Computed design of a minibinder against gamma-glutamylcyclotransferase

The target is gamma-glutamylcyclotransferase from Mollusca, or possibly one domain of it: MEGRYFMYFAYGSNLLRQRLTLQNPSAQFQAIGKLQNYRLNFKSPSDPSRSRWRGGAATIEPHSGGVVWGVVWKLNETDKESLDRQESVYDPIFVDVITPDNQNHNCRTYMMQEAYITDKYDNRPSPHYKDVLVKGAQQNSIPPTYIEYLQNVEDNGYSGEIPVYNSVMDTLNSGS
The starting binder is a 63-residue minibinder: MTREERLRWFEQVVAYAERVGQAASDAFLARFLDFYIEELPPGVRRLIRREFREFLRELRARQ

Predicted complex (target, then binder):
């Protein structure tokens, strides 16, 4: 039954609609937003050579004075389990996101579980993962200064194939 | 950020505001811009606000 939705704040690969809708087809854009007193970081919860993105993944961490830009998506409640499975190394948390209409949205988002926070592995994202973040930020009119920040994140230089990236680019290039 | 990059960005800000807002009054657009620039130094904010007001004036003159 349609009519029950939740708000989801995305700051990683799900900034790009074509990535999010691969596994969460009900997703609808609501707004861009800022999350205050957090910062964006990248962490490898496991060996990146065996990971889906071949590198570190985005997370957020408390940081006084910091700002994380992202997108507020509206999803059908029936997609919540699918989203949780996609974010298996993360915990769902609820955060207050400020949107341009000066409203404060309490949104579901995901923060990497403490047990997976480590410096044991190379934490840098792959160029493919970084590209998805940049394209998502550009697609949703996130400020150019933040996009420049994302573009300047050091990546790990991985040059091989990443199947999920190819799927996202195929969708993006097909115009859907 | 160059003047050309700022003008292109202003176009994107207006397009987004119109996409999510019901009305694109100049007052709404000014508040919408402030959301984007809040973290910038005061002098930079003043410059961008002035340029945005001029951009809107020119845009309205074309319409």
């Amino acid at each position: 039954m349609e009519g029950r939705y939740f708000m989801y704040f995305a700051y990683g690969s799900n900034l790009l609609r074509q990535r999010l809708t691969l596994q969460n087809p009900s997703a609808q854009f609501q707004a861009i937003g800022k999350l205050q007193n957090y910062r964006l970081n990248f962490k490898s919860p496991s060996d990146p050579s065996r990971s889906r993105w071949r590198g570190g993944a985005a997370t957020i961490e408390p940081h006084s004075g910091g700002v994380v830009w992202g997108v507020v998506w509206k999803l059908n409640e029936t997609d919540k389990e699918s989203l949780d499975r996609q974010e298996s190394v993360y915990d769902p948390i609820f955060v207050d996101v400020i949107t341009p209409d000066n409203q404060n949205h309490n949104c579901r988002t995901y923060m990497m579980q403490e047990a997976y926070i480590t410096d044991k592995y190379d934490n840098r994202p792959s160029p493919h993962y970084k590209d998805v973040l940049v394209k998502g930020a550009q697609q949703n009119s996130i400020p150019p200064t933040y996009i420049e920040y994302l573009q300047n994140v050091e990546d790990n230089g991985y040059s091989g194939e990443i199947p999920v990236y190819n799927s996202v680019m195929d969708t993006l290039n097909s115009g859907s | 950020m160059t003047r050309e990059e700022r003008l292109r960005w202003f176009e994107q800000v207006v397009a987004y505001a119109e996409r999510v807002g019901q009305a694109a009054s100049d007052a709404f657009l000014a508040r919408f811009l402030d959301f984007y620039i809040e973290e910038l130094p005061p002098g930079v904010r003043r410059l961008i606000r002035r340029e945005f007001r001029e951009f809107l004036r020119e845009l309205r003159a074309r319409q």
All structures and all outcomes described here, including every statement about binding, come from a structure prediction model; none has been measured in an assay.

The first variant carries Gln12Ala. Gln12 sits on the binder's first helix, where it makes only marginal contact with the target's Ser141. Predicted binding is improved, and the variant becomes the current lead. Ala12 grazes the same serine, so the contacts do not explain the gain.

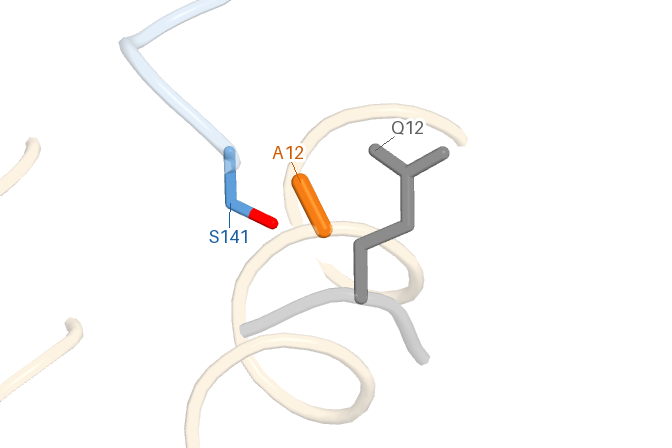
Close-up of Gln12Ala near the target's Ser141, with the old side chain in gray, the new one in orange and the target residue in blue. Here and below, any dashes link polar atoms that lie close in one sampled model; the discussion ignores those that don't recur across predictions.

The next substitution, made on that lead, is Trp9Lys. Trp9, also on the first helix, lies against the target's Pro143, Pro144 and Thr145. Predicted binding is greatly reduced, and the current lead stays. The model no longer places the binder with confidence, so no contacts can be read for Lys9. A likely reason is that a charged, flexible chain is a poor substitute for an aromatic ring beside two prolines.

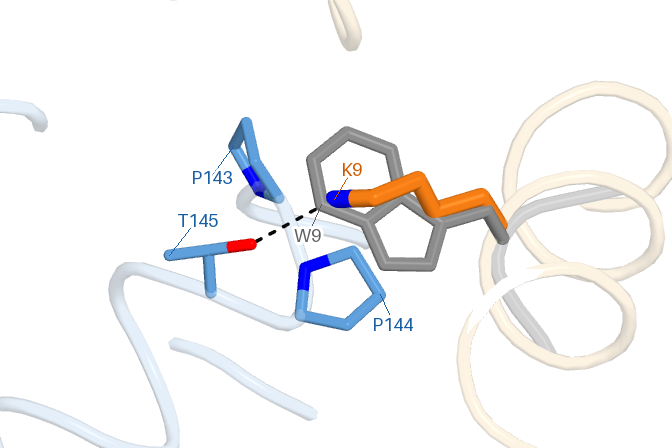
Close-up of Trp9Lys, with the target's Pro143, Pro144 and Thr145.

Tyr16Phe + Tyr36Arg changes two helices at once. Tyr16, on the first, rests against the target's Phe29, Ile32, Pro100 and Ser141, and its side chain hydrogen-bonds to the backbone of Ile32. Tyr36, on the second, lies against Pro143 and hydrogen-bonds to the backbone of Ser141. The modelled interface deteriorates severely, to the point where no dependable placement remains, and the lead is kept. Both substitutions remove a tyrosine hydroxyl, which probably costs hydrogen bonds, but the pair cannot be separated.

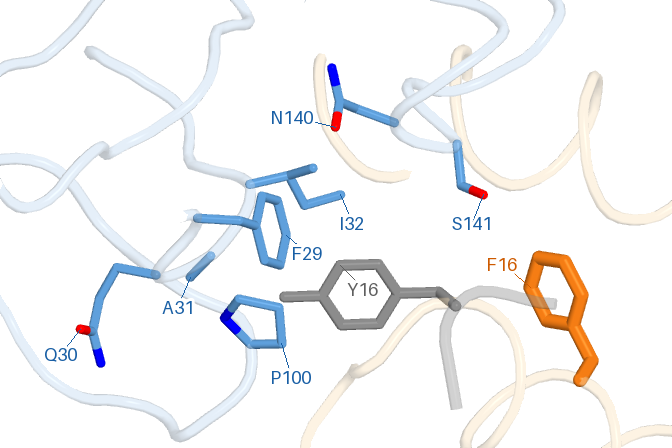
Close-up of Tyr16Phe laid onto the earlier design's pose, with target residues including Phe29, Ile32, Pro100 and Ser141.

Tyr16Val + Arg19Trp returns to the first helix. Tyr16 has the contacts just described, while Arg19 lies along the target's Phe29 and hydrogen-bonds to Asn140. This variant, too, has greatly reduced predicted binding and is not carried forward. Neither new residue has a trustworthy position. Valine offers neither a ring nor a hydroxyl, which may explain part of the loss; the share due to Trp19 is unknown.

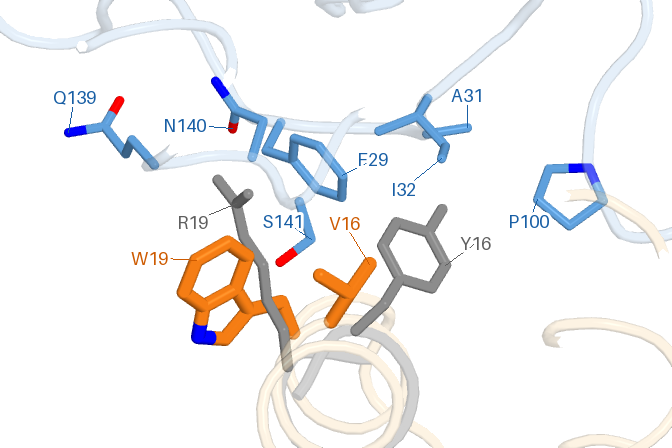
Close-up of Tyr16Val and Arg19Trp, with target residues including Phe29, Ile32, Pro100 and Asn140.

Phe28Val alters the second helix at a residue with no lasting contact to the target. Predicted binding is greatly improved, and Val28 enters the current lead. The valine has no lasting contact either, so the interface offers no explanation for this large gain.

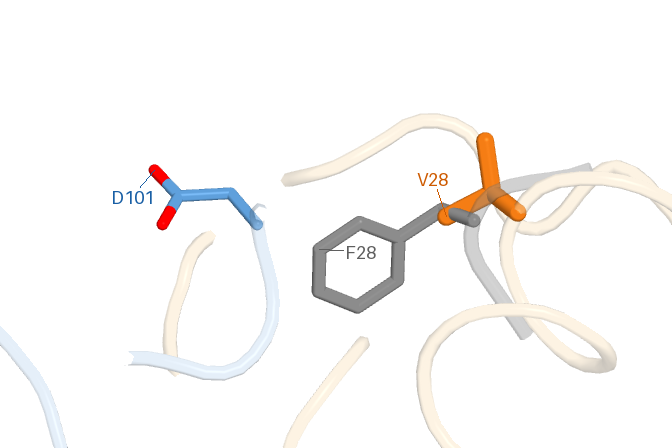
Close-up of Phe28Val, with the target's Asp101.

Glu4Ala is tried next, near the start of the first helix. Glu4 has no steady contact with the target. Predicted binding is essentially unchanged, and the lead keeps its glutamate. Ala4 makes no steady contact either, which is consistent with a position that matters little to the interface.

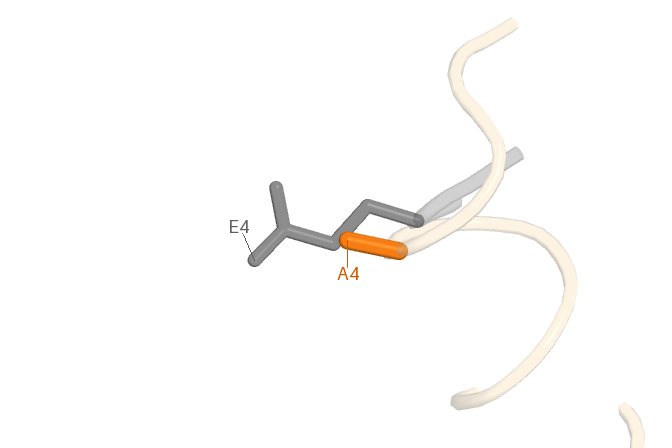
Close-up of Glu4Ala, with no target residue close enough to be drawn.

Tyr36Trp + Glu39Lys pairs a substitution on the second helix with one in the loop that follows it. Tyr36 lies against the target's Ile32 and Pro143 and hydrogen-bonds to the backbone of Ser141; Glu39 forms a salt bridge with Lys34 and rests on Val67. Predicted binding is sharply reduced, leaving the lead as it was. Trp36 still covers Ile32, Ser141 and Pro143 but has lost the hydrogen bond, Lys39 only grazes Gly65 and Val67, and the binder's Trp9 loses Pro143. The reversed charge at position 39, now the same as that of Lys34, is a plausible contributor.

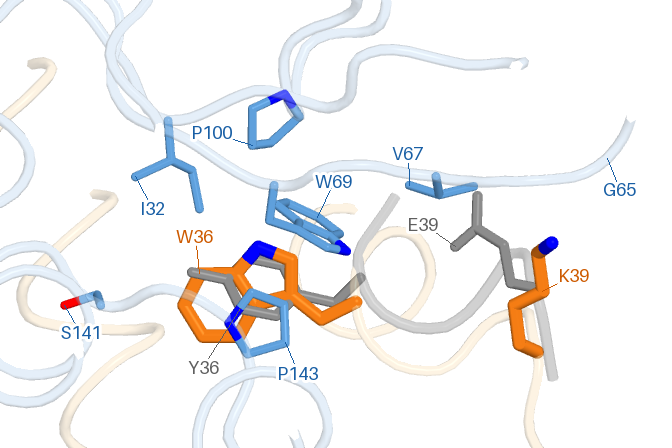
Close-up of Tyr36Trp and Glu39Lys, with target residues including Ile32, Val67, Ser141 and Pro143.

Ala12Val + Tyr16Trp affects two neighboring turns of the first helix. Ala12 is in slight contact with the target's Ser141 and Pro144, and Tyr16 lies against Phe29, Ala31, Ile32 and Pro100. The modelled interface deteriorates badly, with no reliable placement of the binder, and the variant is dropped. Both new side chains are larger than the old ones, so crowding is a reasonable guess, though not one the model can confirm.

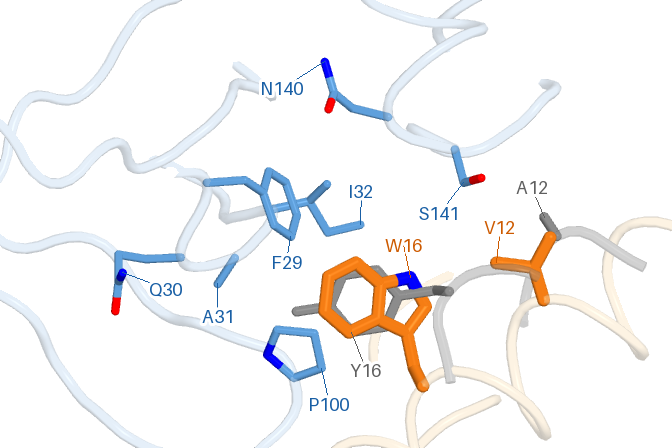
Close-up of Ala12Val and Tyr16Trp, with target residues including Phe29, Ile32, Pro100 and Ser141.

Tyr16Phe + Glu39Pro combines the first helix with the loop. Tyr16 is set against the same four target residues, and Glu39 holds its salt bridge with Lys34 beside Val67. Predicted binding again falls by a large margin, and the current lead remains. No confident contacts survive for either residue. Phenylalanine lacks the hydroxyl and proline lacks the charge, so a loss of polar interactions is likely, without showing which substitution matters more.

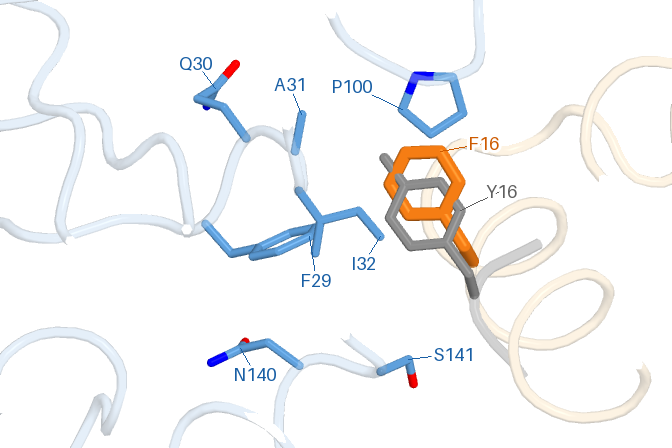
Close-up of Tyr16Phe, with target residues including Phe29, Ala31, Ile32 and Pro100.

Arg8Asn + Val20Ala changes two residues at the edge of the contact area, both on the first helix. Arg8 touches the target's Pro144 lightly, and Val20 does the same with Phe29 and Gln30. Predicted binding is reduced, and neither substitution is kept. Asn8 sits more firmly against Pro144, while Ala20 retains only a slight contact with Phe29. Elsewhere, the binder's Arg19 loses a hydrogen bond to the backbone of Gln139, which may account for some of the decline.

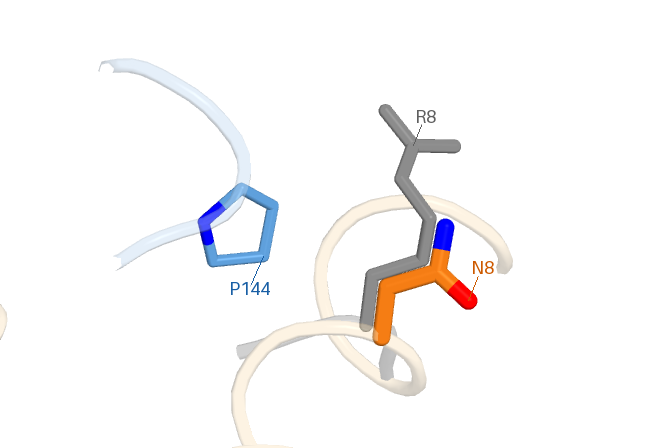
Close-up of Arg8Asn, with the target's Pro144.

Glu4Ala + Arg8Ala starts from the same lead. Glu4 has no steady target contact, and Arg8 only brushes Pro144. Predicted binding is improved, and both alanines join the current lead. Ala8 now rests against Pro144. Because Glu4Ala alone made no difference on this same background, the gain points to Arg8Ala or to the combination; a small nonpolar residue plausibly suits the proline better than a long charged one.

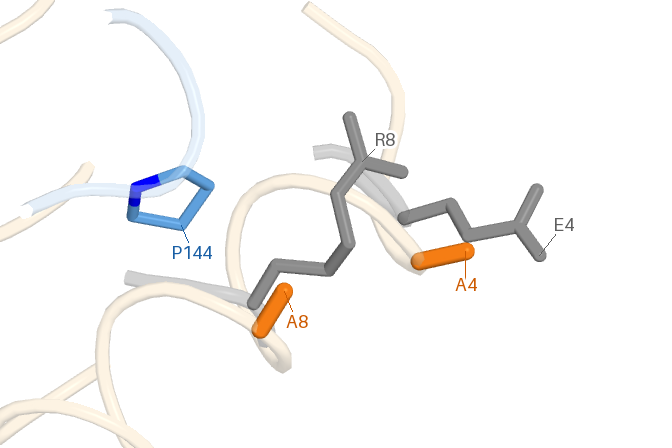
Close-up of Glu4Ala and Arg8Ala, with the target's Pro144.

Val20Leu + Glu39Asp makes two conservative changes. Val20 has a slight contact with the target's Phe29, and Glu39 bridges to Lys34 and lies on Val67. Predicted binding is greatly reduced, so the lead does not change. Leu20 grazes Phe29 and Gln30, whereas Asp39 has only weak contact with Lys34 and Val67, and the hydrogen bond from the backbone of the binder's Phe35 to Lys34 disappears. Aspartate has the right charge but a shorter side chain, which may leave it unable to hold the salt bridge.

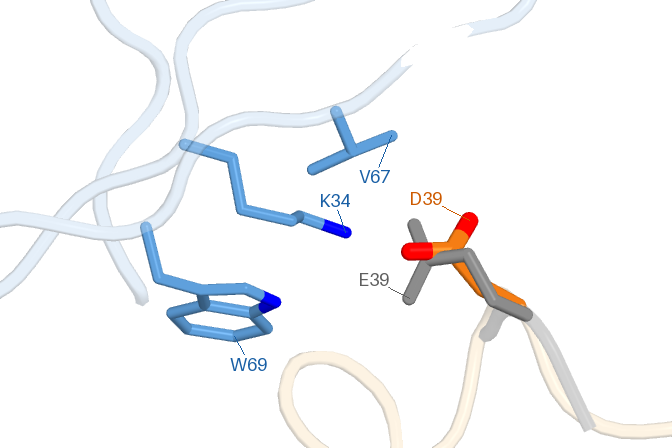
Close-up of Glu39Asp, with the target's Lys34, Val67 and Trp69.

Phe35Leu + Tyr36Phe alters adjacent residues on the second helix. Phe35 lies against the target's Gly33, Lys34, Trp69, Ile98, Thr99 and Pro100, and its backbone hydrogen-bonds to Lys34. Tyr36 covers Ile32 and Pro143 and bonds to the backbone of Ser141. The modelled interface deteriorates drastically, no confident arrangement is found, and the lead stands. Leucine gives up an aromatic ring and phenylalanine a hydroxyl; either loss could contribute.

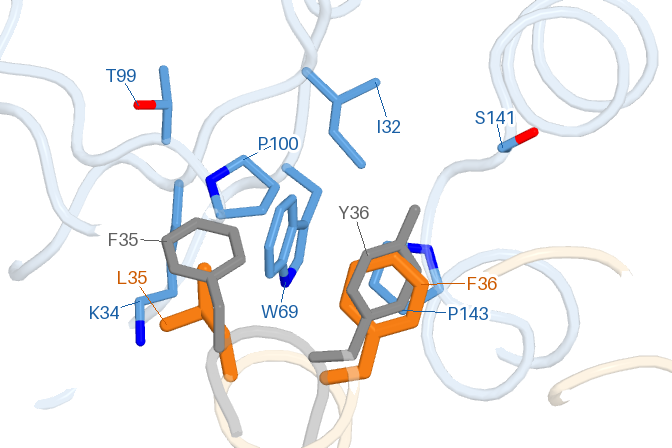
Close-up of Phe35Leu and Tyr36Phe, with target residues including Lys34, Trp69, Pro100, Ser141 and Pro143.

Ala8Trp puts a large aromatic residue where Ala8 rests against the target's Pro144. Predicted binding is greatly reduced, and Ala8 is retained. Trp8 still lies against Pro144, so the listed contacts do not explain the loss, although the much greater bulk may be hard to accommodate.

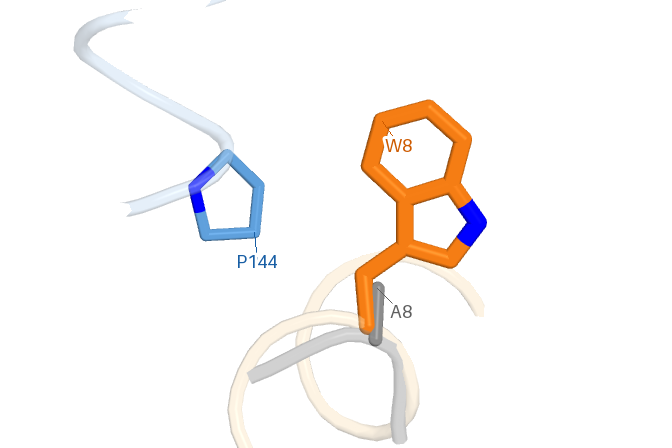
Close-up of Ala8Trp, with the target's Pro144.

Glu39Arg tests the loop position by itself. Glu39 pairs with the target's Lys34 and rests on Val67. Predicted binding is again far lower, and the glutamate stays in the lead. Arg39 hydrogen-bonds to the backbone of Gly65 instead, Trp9 loses its contact with Pro143, and the binder's Glu5 comes near the like-charged Glu148. The new hydrogen bond apparently does not make up for a salt bridge that arginine, positive like Lys34, cannot form.

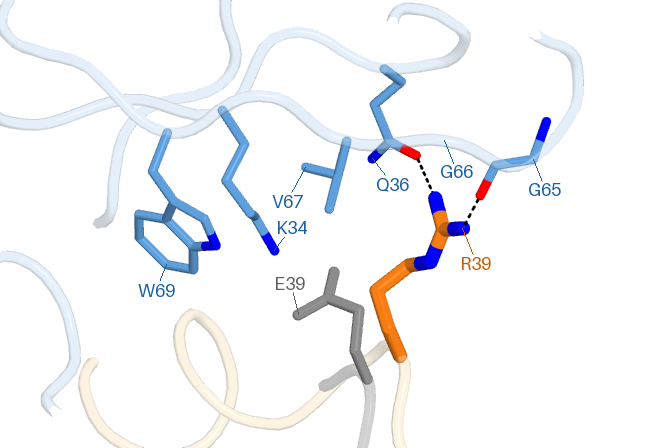
Close-up of Glu39Arg, with target residues including Lys34, Gly65 and Val67.

Trp9Tyr + Phe55Tyr joins an interface substitution with one on the third helix. Trp9 lies against the target's Pro143, Pro144 and Thr145, while Phe55 has no steady target contact. Predicted binding is improved, and both tyrosines are carried forward. Tyr9 keeps all three neighbors and adds a hydrogen bond to Thr145, a likely benefit, although the share owed to Tyr55, still without steady contact, is unresolved. Glu5 again comes close to Glu148, which is not expected to help.

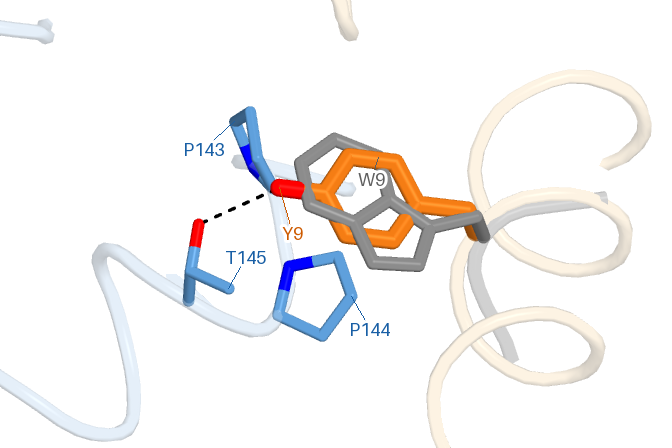
Close-up of Trp9Tyr, with the target's Pro143, Pro144 and Thr145.

This last lead is the best design overall, with predicted binding far better than that of the starting binder. It carries Glu4Ala, Arg8Ala, Trp9Tyr, Gln12Ala, Phe28Val and Phe55Tyr: MTRAERLAYFEAVVAYAERVGQAASDAVLARFLDFYIEELPPGVRRLIRREFREYLRELRARQ

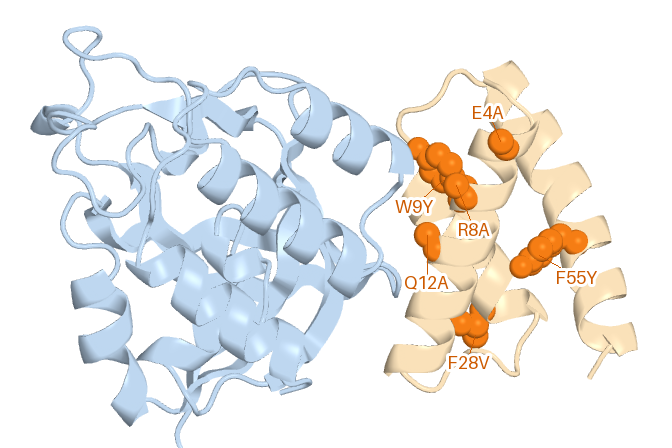
The whole final complex, with the target in pale blue, the binder in pale orange and the side chains that differ from the start as orange spheres.

The predictions favor a binder that sets aromatic residues against the target's nonpolar patches and places a negative charge at Lys34. At position 9, an aromatic side chain suits Pro143, Pro144 and Thr145: lysine alone does badly, and tyrosine appears in an improved pair. Tyrosine is the safest choice at positions 16 and 36, where it combines a ring with a hydrogen bond to the target's backbone in most of the models; every replacement tried does much worse, but always alongside a second substitution. Phe35 covers a broad patch around Trp69 and Pro100, and its one replacement, leucine, is likewise tested only in a pair.

Position 39 calls for glutamate. Arginine fails there by itself, and lysine, proline and the shorter aspartate all appear in much weaker pairs, so positive charge near Lys34 is best avoided. Glu38 also pairs with Lys34 in the final model but is never varied. Position 8 favors a small residue such as alanine over tryptophan, and alanine serves well at position 12. Arg19, which reaches Phe29 and Asn140, is worth keeping, though its only replacement is tested together with a change at Tyr16. Finally, the large predicted gain from Phe28Val shows that residues without steady target contact can matter too, for reasons these contacts do not reveal.